# Fitting a nanobody to ribosomal protein eL27

How does a binder grip a surface where positively charged lysines and arginines lie among greasy side chains and exposed loop backbone? Each calls for a different partner, and each must shed water to meet it. This is the problem posed by our site on eL27, a protein of the large ribosomal subunit of Candida albicans.

Target sequence: MAKFIKSGKVAIVVRGRYAGKKVVIVKPHDEGTKSHPFPHAIVAGIERAPLKVTKKMDAKKVTKRTKVKPFVKLVNYNHLMPTRYSLDVESFKSAVTSEALEEPSQREEAKKVVKKAFEEKHQAGKNKWFFQKLHF

Starting nanobody: QVQLVESGGGLVQAGGSLRLSCAASGFDSDDSTSGWYRQAPGKQRELVAAIIDDDDISYADFVEGRFTISRGNAKNTVYLQMNSLSVEDTAVYYCATVILDEDDEMYLYWGQGTQVTVSS

Predicted complex (target, then binder):
Amino acid sequence: MAKFIKSGKVAIVVRGRYAGKKVVIVKPHDEGTKSHPFPHAIVAGIERAPLKVTKKMDAKKVTKRTKVKPFVKLVNYNHLMPTRYSLDVESFKSAVTSEALEEPSQREEAKKVVKKAFEEKHQAGKNKWFFQKLHF
Amino acid sequence: QVQLVESGGGLVQAGGSLRLSCAASGFDSDDSTSGWYRQAPGKQRELVAAIIDDDDISYADFVEGRFTISRGNAKNTVYLQMNSLSVEDTAVYYCATVILDEDDEMYLYWGQGTQVTVSS
Repeated sequence: MAKFIKSGKVAIVVRGRYAGKKVVIVKPHDEGTKSHPFPHAIVAGIERAPLKVTKKMDAKKVTKRTKVKPFVKLVNYNHLMPTRYSLDVESFKSAVTSEALEEPSQREEAKKVVKKAFEEKHQAGKNKWFFQKLHF
Repeated sequence: QVQLVESGGGLVQAGGSLRLSCAASGFDSDDSTSGWYRQAPGKQRELVAAIIDDDDISYADFVEGRFTISRGNAKNTVYLQMNSLSVEDTAVYYCATVILDEDDEMYLYWGQGTQVTVSS
């Protein structure tokens, strides 16, 4: 049914508070779970995109402008627009779980792990399209 | 200059069929992901079907085998064949396309929508 909803796949949220935001699928649940008996995914995304940087900027300014505000969330498959693009999730996959989302301190820790991973990818110039605001 | 134009909507009796078309222009369609969404009165927009490649297709659970998404020969048109329609399928149907341009900028485009009304 949802062959392109799998770990590492990038999608766009089309409904709710995070509509228009890019996310990466961390854990798909094609059959749902007991607590959420519908197809859904645990996703990690960018709530606020980092600022643009130029070649002229010094390292301190680049570091400040490349900060990322992440989010982690459970999203119904019907509220995702899948894309053909992918992002490596290995560095934060274990921190982003259904259980972590239900406990506030664990959720904040998951967001910190995601933030670090996203900032590292962005600063390395990886997956540039993911860290830019969606055009619509 | 990207444009998505839906057509094929209309009034149909329950149990009937409609074929929606989405004609796309102004971009290179080879790298796009396209889909159909719908919005019924008082409800939020929801995915119906999405297509990346002929072998990479997804349907929402409520489709239950009744609809088929496909691309035309030139890949600039996306179709939604809707069979066994019921009153619950009444909605505005929107075509959407995601592209990534050569500058690594991602775009999501929507069409204006086409009305599908299913009468009992």

All structures and binding effects here are computed, not measured. Numbering runs sequentially along each chain and follows no antibody scheme. Every swap is made in the binder, and each mutant is compared with the template, the best design so far.

## 1. Ser32 to Ala and Ser58 to Thr

Ser32 in CDR1 grazes target Arg84, and Ser58 in CDR2 rests against target Phe4. What happens when they become alanine and threonine?

Prediction: The mutant ranks about the same, and the template stays. The Ala32 backbone hydrogen-bonds to Arg84 and Thr58 still meets Phe4. Binder Ile52 and Asp56 lose that ring, so gains and losses may cancel.

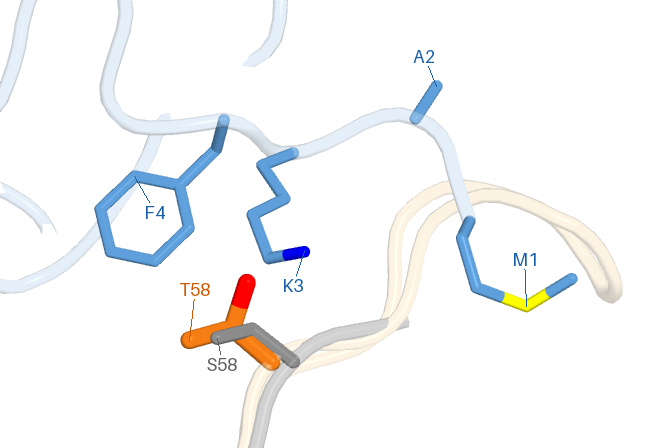
Ser58 to Thr, with the old side chain gray, the new one orange and target Met1 through Phe4 blue. Here and below, any dashes link polar atoms that lie close in one sampled model; the text counts only contacts that most of the models share.

## 2. Ser58 to Thr

What does threonine do alone, adding a methyl group where Ser58 meets target Phe4?

Prediction: Predicted affinity is essentially unchanged, and the swap is set aside. Thr58 hydrogen-bonds to the backbone of target Lys3 and Phe4, but CDR1 loses its bonds to target Arg84 and Tyr85, perhaps an even trade.

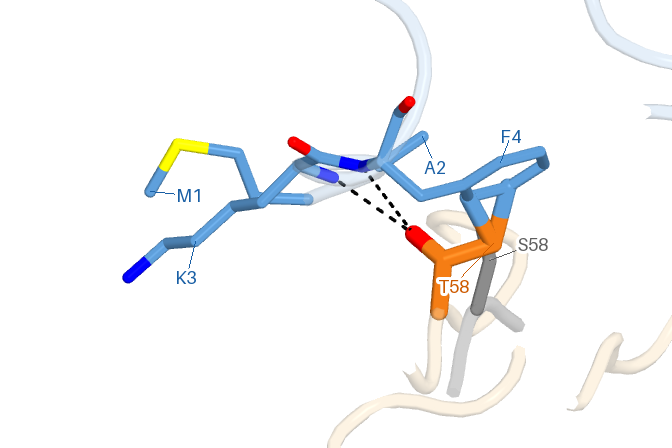
Ser58 to Thr beside target Met1, Ala2, Lys3 and Phe4.

## 3. Asp56 to Tyr and Ser58 to Tyr

Both CDR2 residues touch target Phe4. How does that ring respond to two aromatic neighbours?

Prediction: The ranking holds level, so neither swap is kept. Both tyrosines contact Phe4, and Tyr58 reaches target Tyr77 and hydrogen-bonds to Asn78. Lost CDR1 hydrogen bonds may again offset the gain.

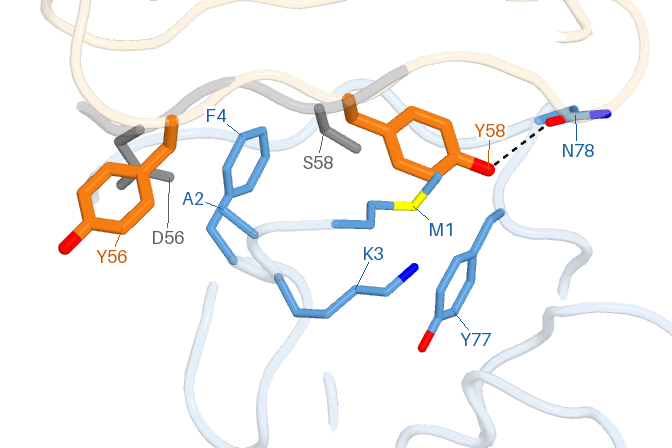
Asp56 to Tyr and Ser58 to Tyr near target Phe4, Tyr77 and Asn78.

## 4. Ile52 to Glu and Ile57 to Thr

In CDR2, Ile52 lies against target Phe4 and Arg84, while Ile57 skims Lys3 and Phe4. What if both turn polar?

Prediction: Predicted binding is weaker, and the template stands. No reliable pose emerges. Losing hydrophobic surface is a plausible cause, but the two swaps cannot be separated.

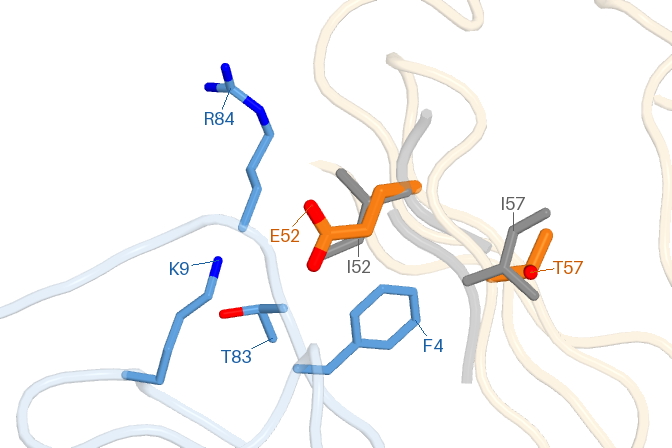
Ile52 to Glu and Ile57 to Thr, with target Phe4, Lys9, Thr83 and Arg84.

## 5. Ser34 to Ile

Ser34 in CDR1 hardly reaches target Met81. Does a branched hydrocarbon here matter?

Prediction: Predicted affinity increases, and this becomes the template. Ile34 has no consistent target contact, so the contacts offer no direct explanation. Binder Val98 now meets target Thr83 and binder Leu108 meets Met81, suggesting an indirect change in seating.

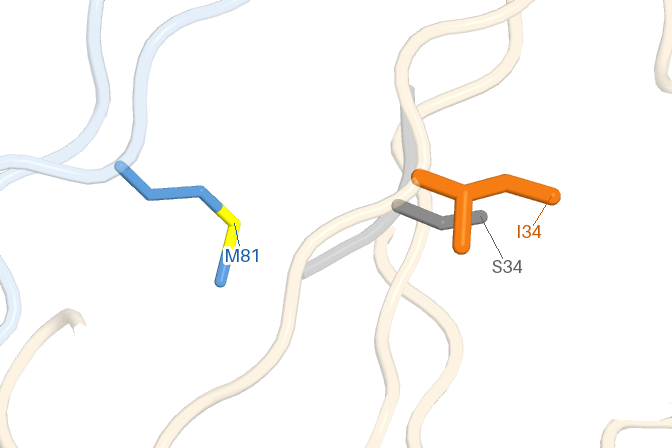
Ser34 to Ile near target Met81.

## 6. Asp56 to Glu

Asp56 leans on target Phe4. What comes of lengthening this acid by one carbon?

Prediction: The mutant ranks worse and is dropped. Glu56 keeps Phe4 and adds a salt bridge to target Lys9, so the contacts do not explain the decline.

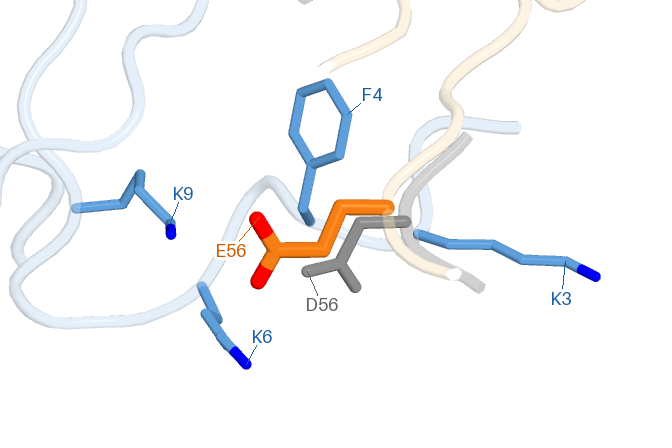
Asp56 to Glu among target Lys3, Phe4, Lys6 and Lys9.

## 7. Val98 to Trp

Val98 in CDR3 nestles against target Ile12, Met81 and Thr83. How does a much larger hydrophobic side chain fare?

Prediction: Predicted affinity is far lower, and valine stays. The complex cannot be modelled with confidence. The indole probably needs more room than this patch offers.

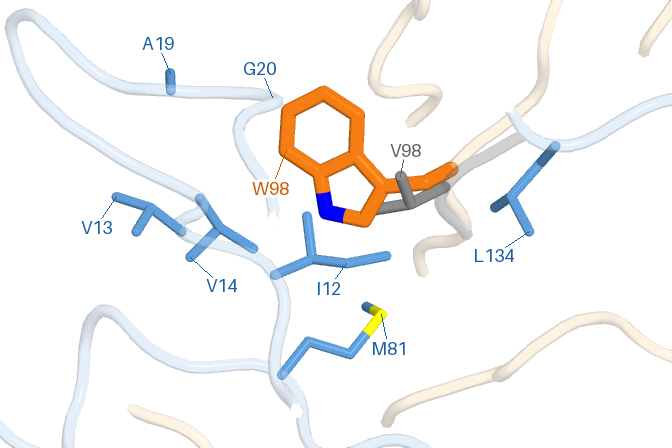
Val98 to Trp, with the old binder laid onto the new pose, near target Ile12, Val14, Met81 and Leu134.

## 8. Thr33 to Asp and Asp56 to Glu

Thr33 in CDR1 now only brushes target Pro82, Thr83 and Arg84, while Asp56 touches target Phe4. What follows from adding one acid and lengthening another?

Prediction: Predicted binding is much stronger, and both swaps enter the template. Asp33 lies along Arg84 and forms a salt bridge with it, binder Asp53 bridges to it too, and Glu56 keeps Phe4. Since Glu56 alone ranks worse, charge pairing by Asp33 is the likely driver, though the swaps may cooperate.

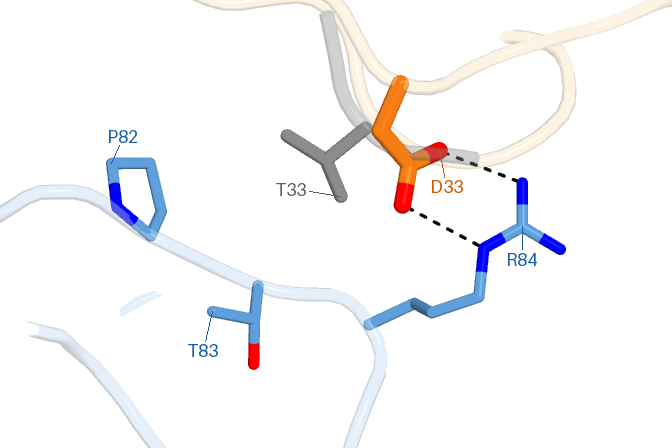
Thr33 to Asp beside target Pro82, Thr83 and Arg84.

## 9. Ile52 to Leu and Ser58 to Thr

Ile52 now contacts target Phe4, Pro82, Thr83 and Arg84, and Ser58 contacts target Ala2 and Phe4. What if one branch moves and another is added?

Prediction: Predicted affinity hardly moves, and the template is retained. Leu52 keeps only Phe4 and Thr83, and Thr58 only Phe4. New contacts, such as binder Trp110 with target Phe136, may compensate.

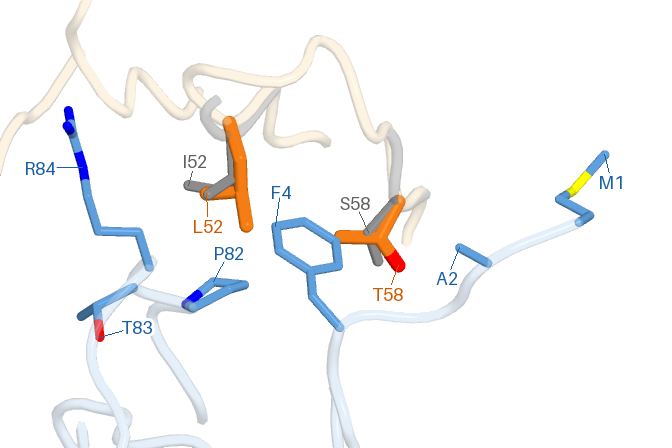
Ile52 to Leu and Ser58 to Thr, with target Ala2, Phe4 and Pro82 through Arg84.

## 10. Leu108 to Ser

Leu108 in CDR3 touches target Met81, Leu134 and Phe136, and pairs backbone to backbone with His135. What does a small polar residue do here?

Prediction: The mutant ranks alongside the template and is not adopted. Ser108 gives up Met81 and Phe136 but keeps Leu134 and the backbone bond, which may matter more than side-chain bulk.

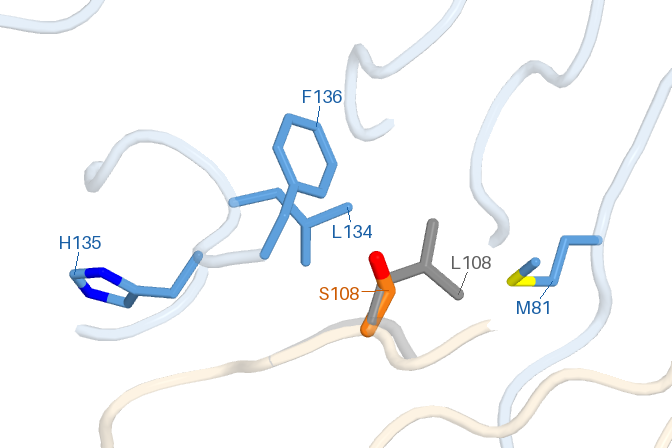
Leu108 to Ser with target Met81, Leu134, His135 and Phe136.

## 11. Ile52 to Leu

Ile52 spans target Phe4 and Pro82 through Arg84. How does its isomer behave with Ser58 left in place?

Prediction: Predicted affinity decreases sharply, so isoleucine remains. Leu52 loses Pro82 and Arg84, and the salt bridge from binder Asp33 to Arg84 disappears. Isoleucine's shape may support that pairing. The level result in mutant 9 suggests that Thr58 cushions the change.

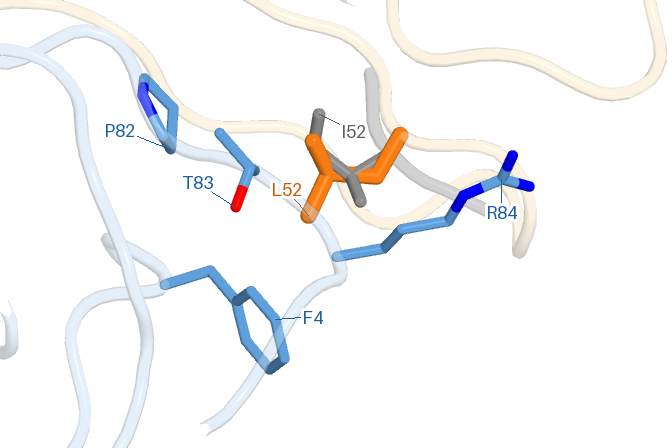
Ile52 to Leu against target Phe4, Pro82, Thr83 and Arg84.

## 12. Tyr59 to Trp

Tyr59 in CDR2 makes glancing contact with target Met1. Does a broader ring change anything?

Prediction: Predicted binding is about as strong as before, and tyrosine stays. Trp59 settles against Met1, but contact with a probably mobile chain end may be worth little.

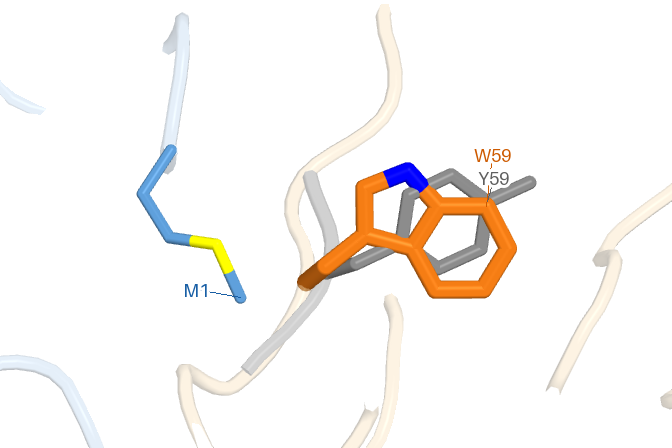
Tyr59 to Trp beside target Met1.

## 13. Glu56 to Phe and Asp104 to Met

Glu56 touches target Phe4, and Asp104 in CDR3 touches target Trp129. What if both rings receive hydrophobic partners?

Prediction: This mutant ranks far worse and is discarded. Phe56 adds target Ile5 and Pro82, and Met104 keeps Trp129. However, binder framework residues Gln44 and Leu47 lose hydrogen bonds to target Arg15 and Asn78, respectively. The binder may be shifting, and neither swap can be blamed alone.

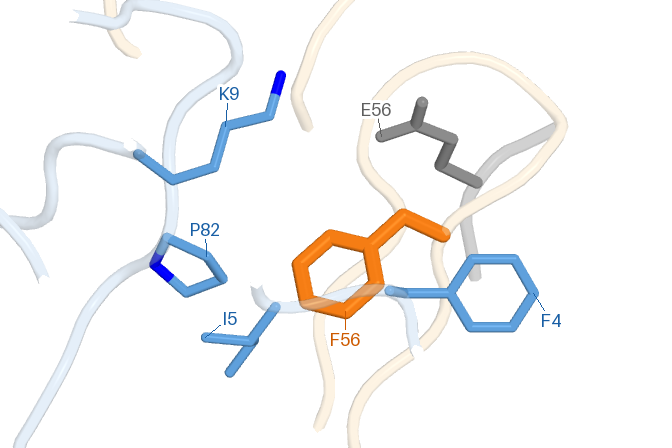
Glu56 to Phe among target Phe4, Ile5, Lys9 and Pro82.

## 14. Glu56 to Met and Tyr107 to Ser

Glu56 sits by target Phe4, and Tyr107 in CDR3 by target His135. What comes of removing the charge from one and the ring from the other?

Prediction: Predicted affinity is similar, leaving the template unchanged. Both new residues keep those partners. New backbone bonds to target Met1 and Ala2 may balance losses that include binder Asp53's bridge to target Arg84.

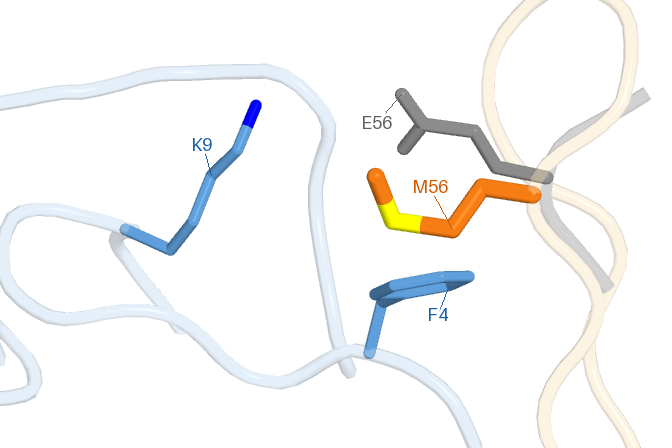
Glu56 to Met near target Phe4 and Lys9.

## 15. Ile52 to Arg

Ile52 fits among target Phe4, Pro82, Thr83 and Arg84. How does a long cation fare there?

Prediction: Predicted binding is far weaker, and the swap is rejected. There is no trustworthy pose to inspect, but crowding and repulsion from Arg84 are reasonable guesses.

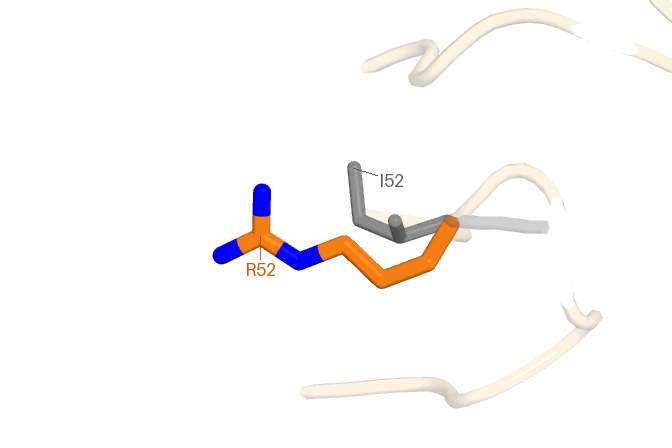
Ile52 to Arg, with the old binder laid onto the new pose and no target residue close enough to draw.

## 16. Ser58 to Thr

Ser58 touches target Ala2 and Phe4. What does threonine do in a template carrying Asp33, Ile34 and Glu56?

Prediction: Predicted affinity is higher, and Thr58 joins the template. It only skims target Met1, Ala2 and Phe4, while binder Asp61 gains a backbone hydrogen bond to target Asn78 and binder Asp53 loses its bridge to target Arg84. These contacts do not clearly explain the gain. The same swap is neutral in mutant 2, so context appears to matter.

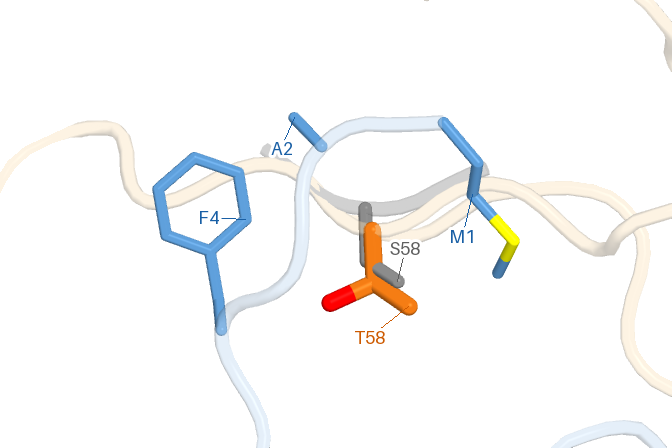
Ser58 to Thr beside target Met1, Ala2 and Phe4.

## 17. Asp33 to Gln and Ile57 to Leu

Asp33 pairs with target Arg84, while Ile57 grazes target Ala2 and Phe4. What happens with a neutral amide and a leucine?

Prediction: Predicted affinity decreases, and the template holds. Gln33 trades the salt bridge for hydrogen bonds to the backbone of target Pro82 and Arg84, while Leu57 stays peripheral. The lost charge is the likelier cause, though it is not tested alone.

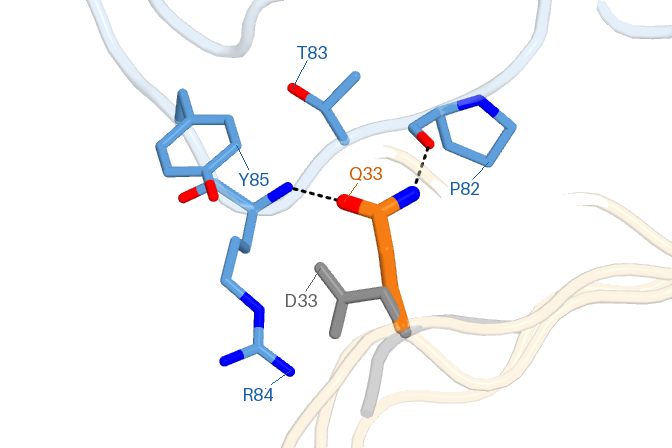
Asp33 to Gln with target Pro82, Thr83, Arg84 and Tyr85.

## What this target wants

The best design is mutant 16, which ranks far better than the start and has a confidently predicted interface. It carries Thr33 to Asp, Ser34 to Ile, Asp56 to Glu and Ser58 to Thr.

Final sequence: QVQLVESGGGLVQAGGSLRLSCAASGFDSDDSDIGWYRQAPGKQRELVAAIIDDDEITYADFVEGRFTISRGNAKNTVYLQMNSLSVEDTAVYYCATVILDEDDEMYLYWGQGTQVTVSS

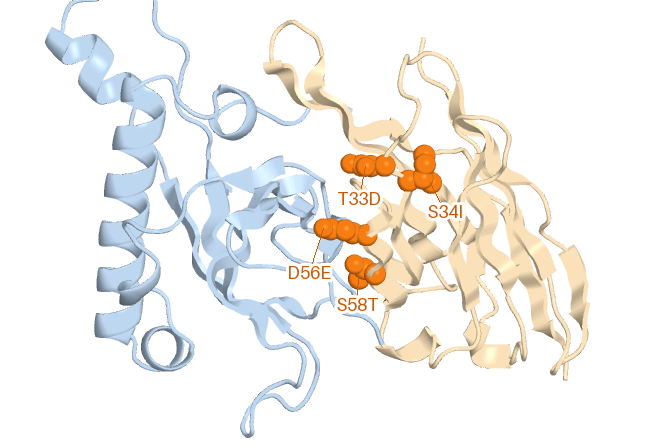
The final complex, with the target pale blue, the binder pale orange and side chains that differ from the start as orange spheres.

The predictions favor an acid at binder position 33, facing target Arg84, with isoleucine at 52 against target Pro82 and Thr83, and compact valine at 98 against target Ile12. They also favor isoleucine at 34 and, in this background, threonine at 58, although neither makes firm target contact.

The rest of the modelled interface rests largely on CDR3 and the framework. Binder Leu100 and Met106 supply hydrophobic cover for target Tyr85 and Trp129, the backbones of binder residues 106 and 108 pair with target His135, and framework residues hold target Arg15, Asn78 and Met81. Most of these positions are untested, though 107 and 108 tolerate serine in the mutants tried.

The predictions argue against tryptophan at 98, charge or altered branching at 52, and probably loss of the acid at 33. They give no reward for extra aromatic bulk near the target's N terminus, and a new contact there needs to be weighed against what shifts elsewhere in the interface.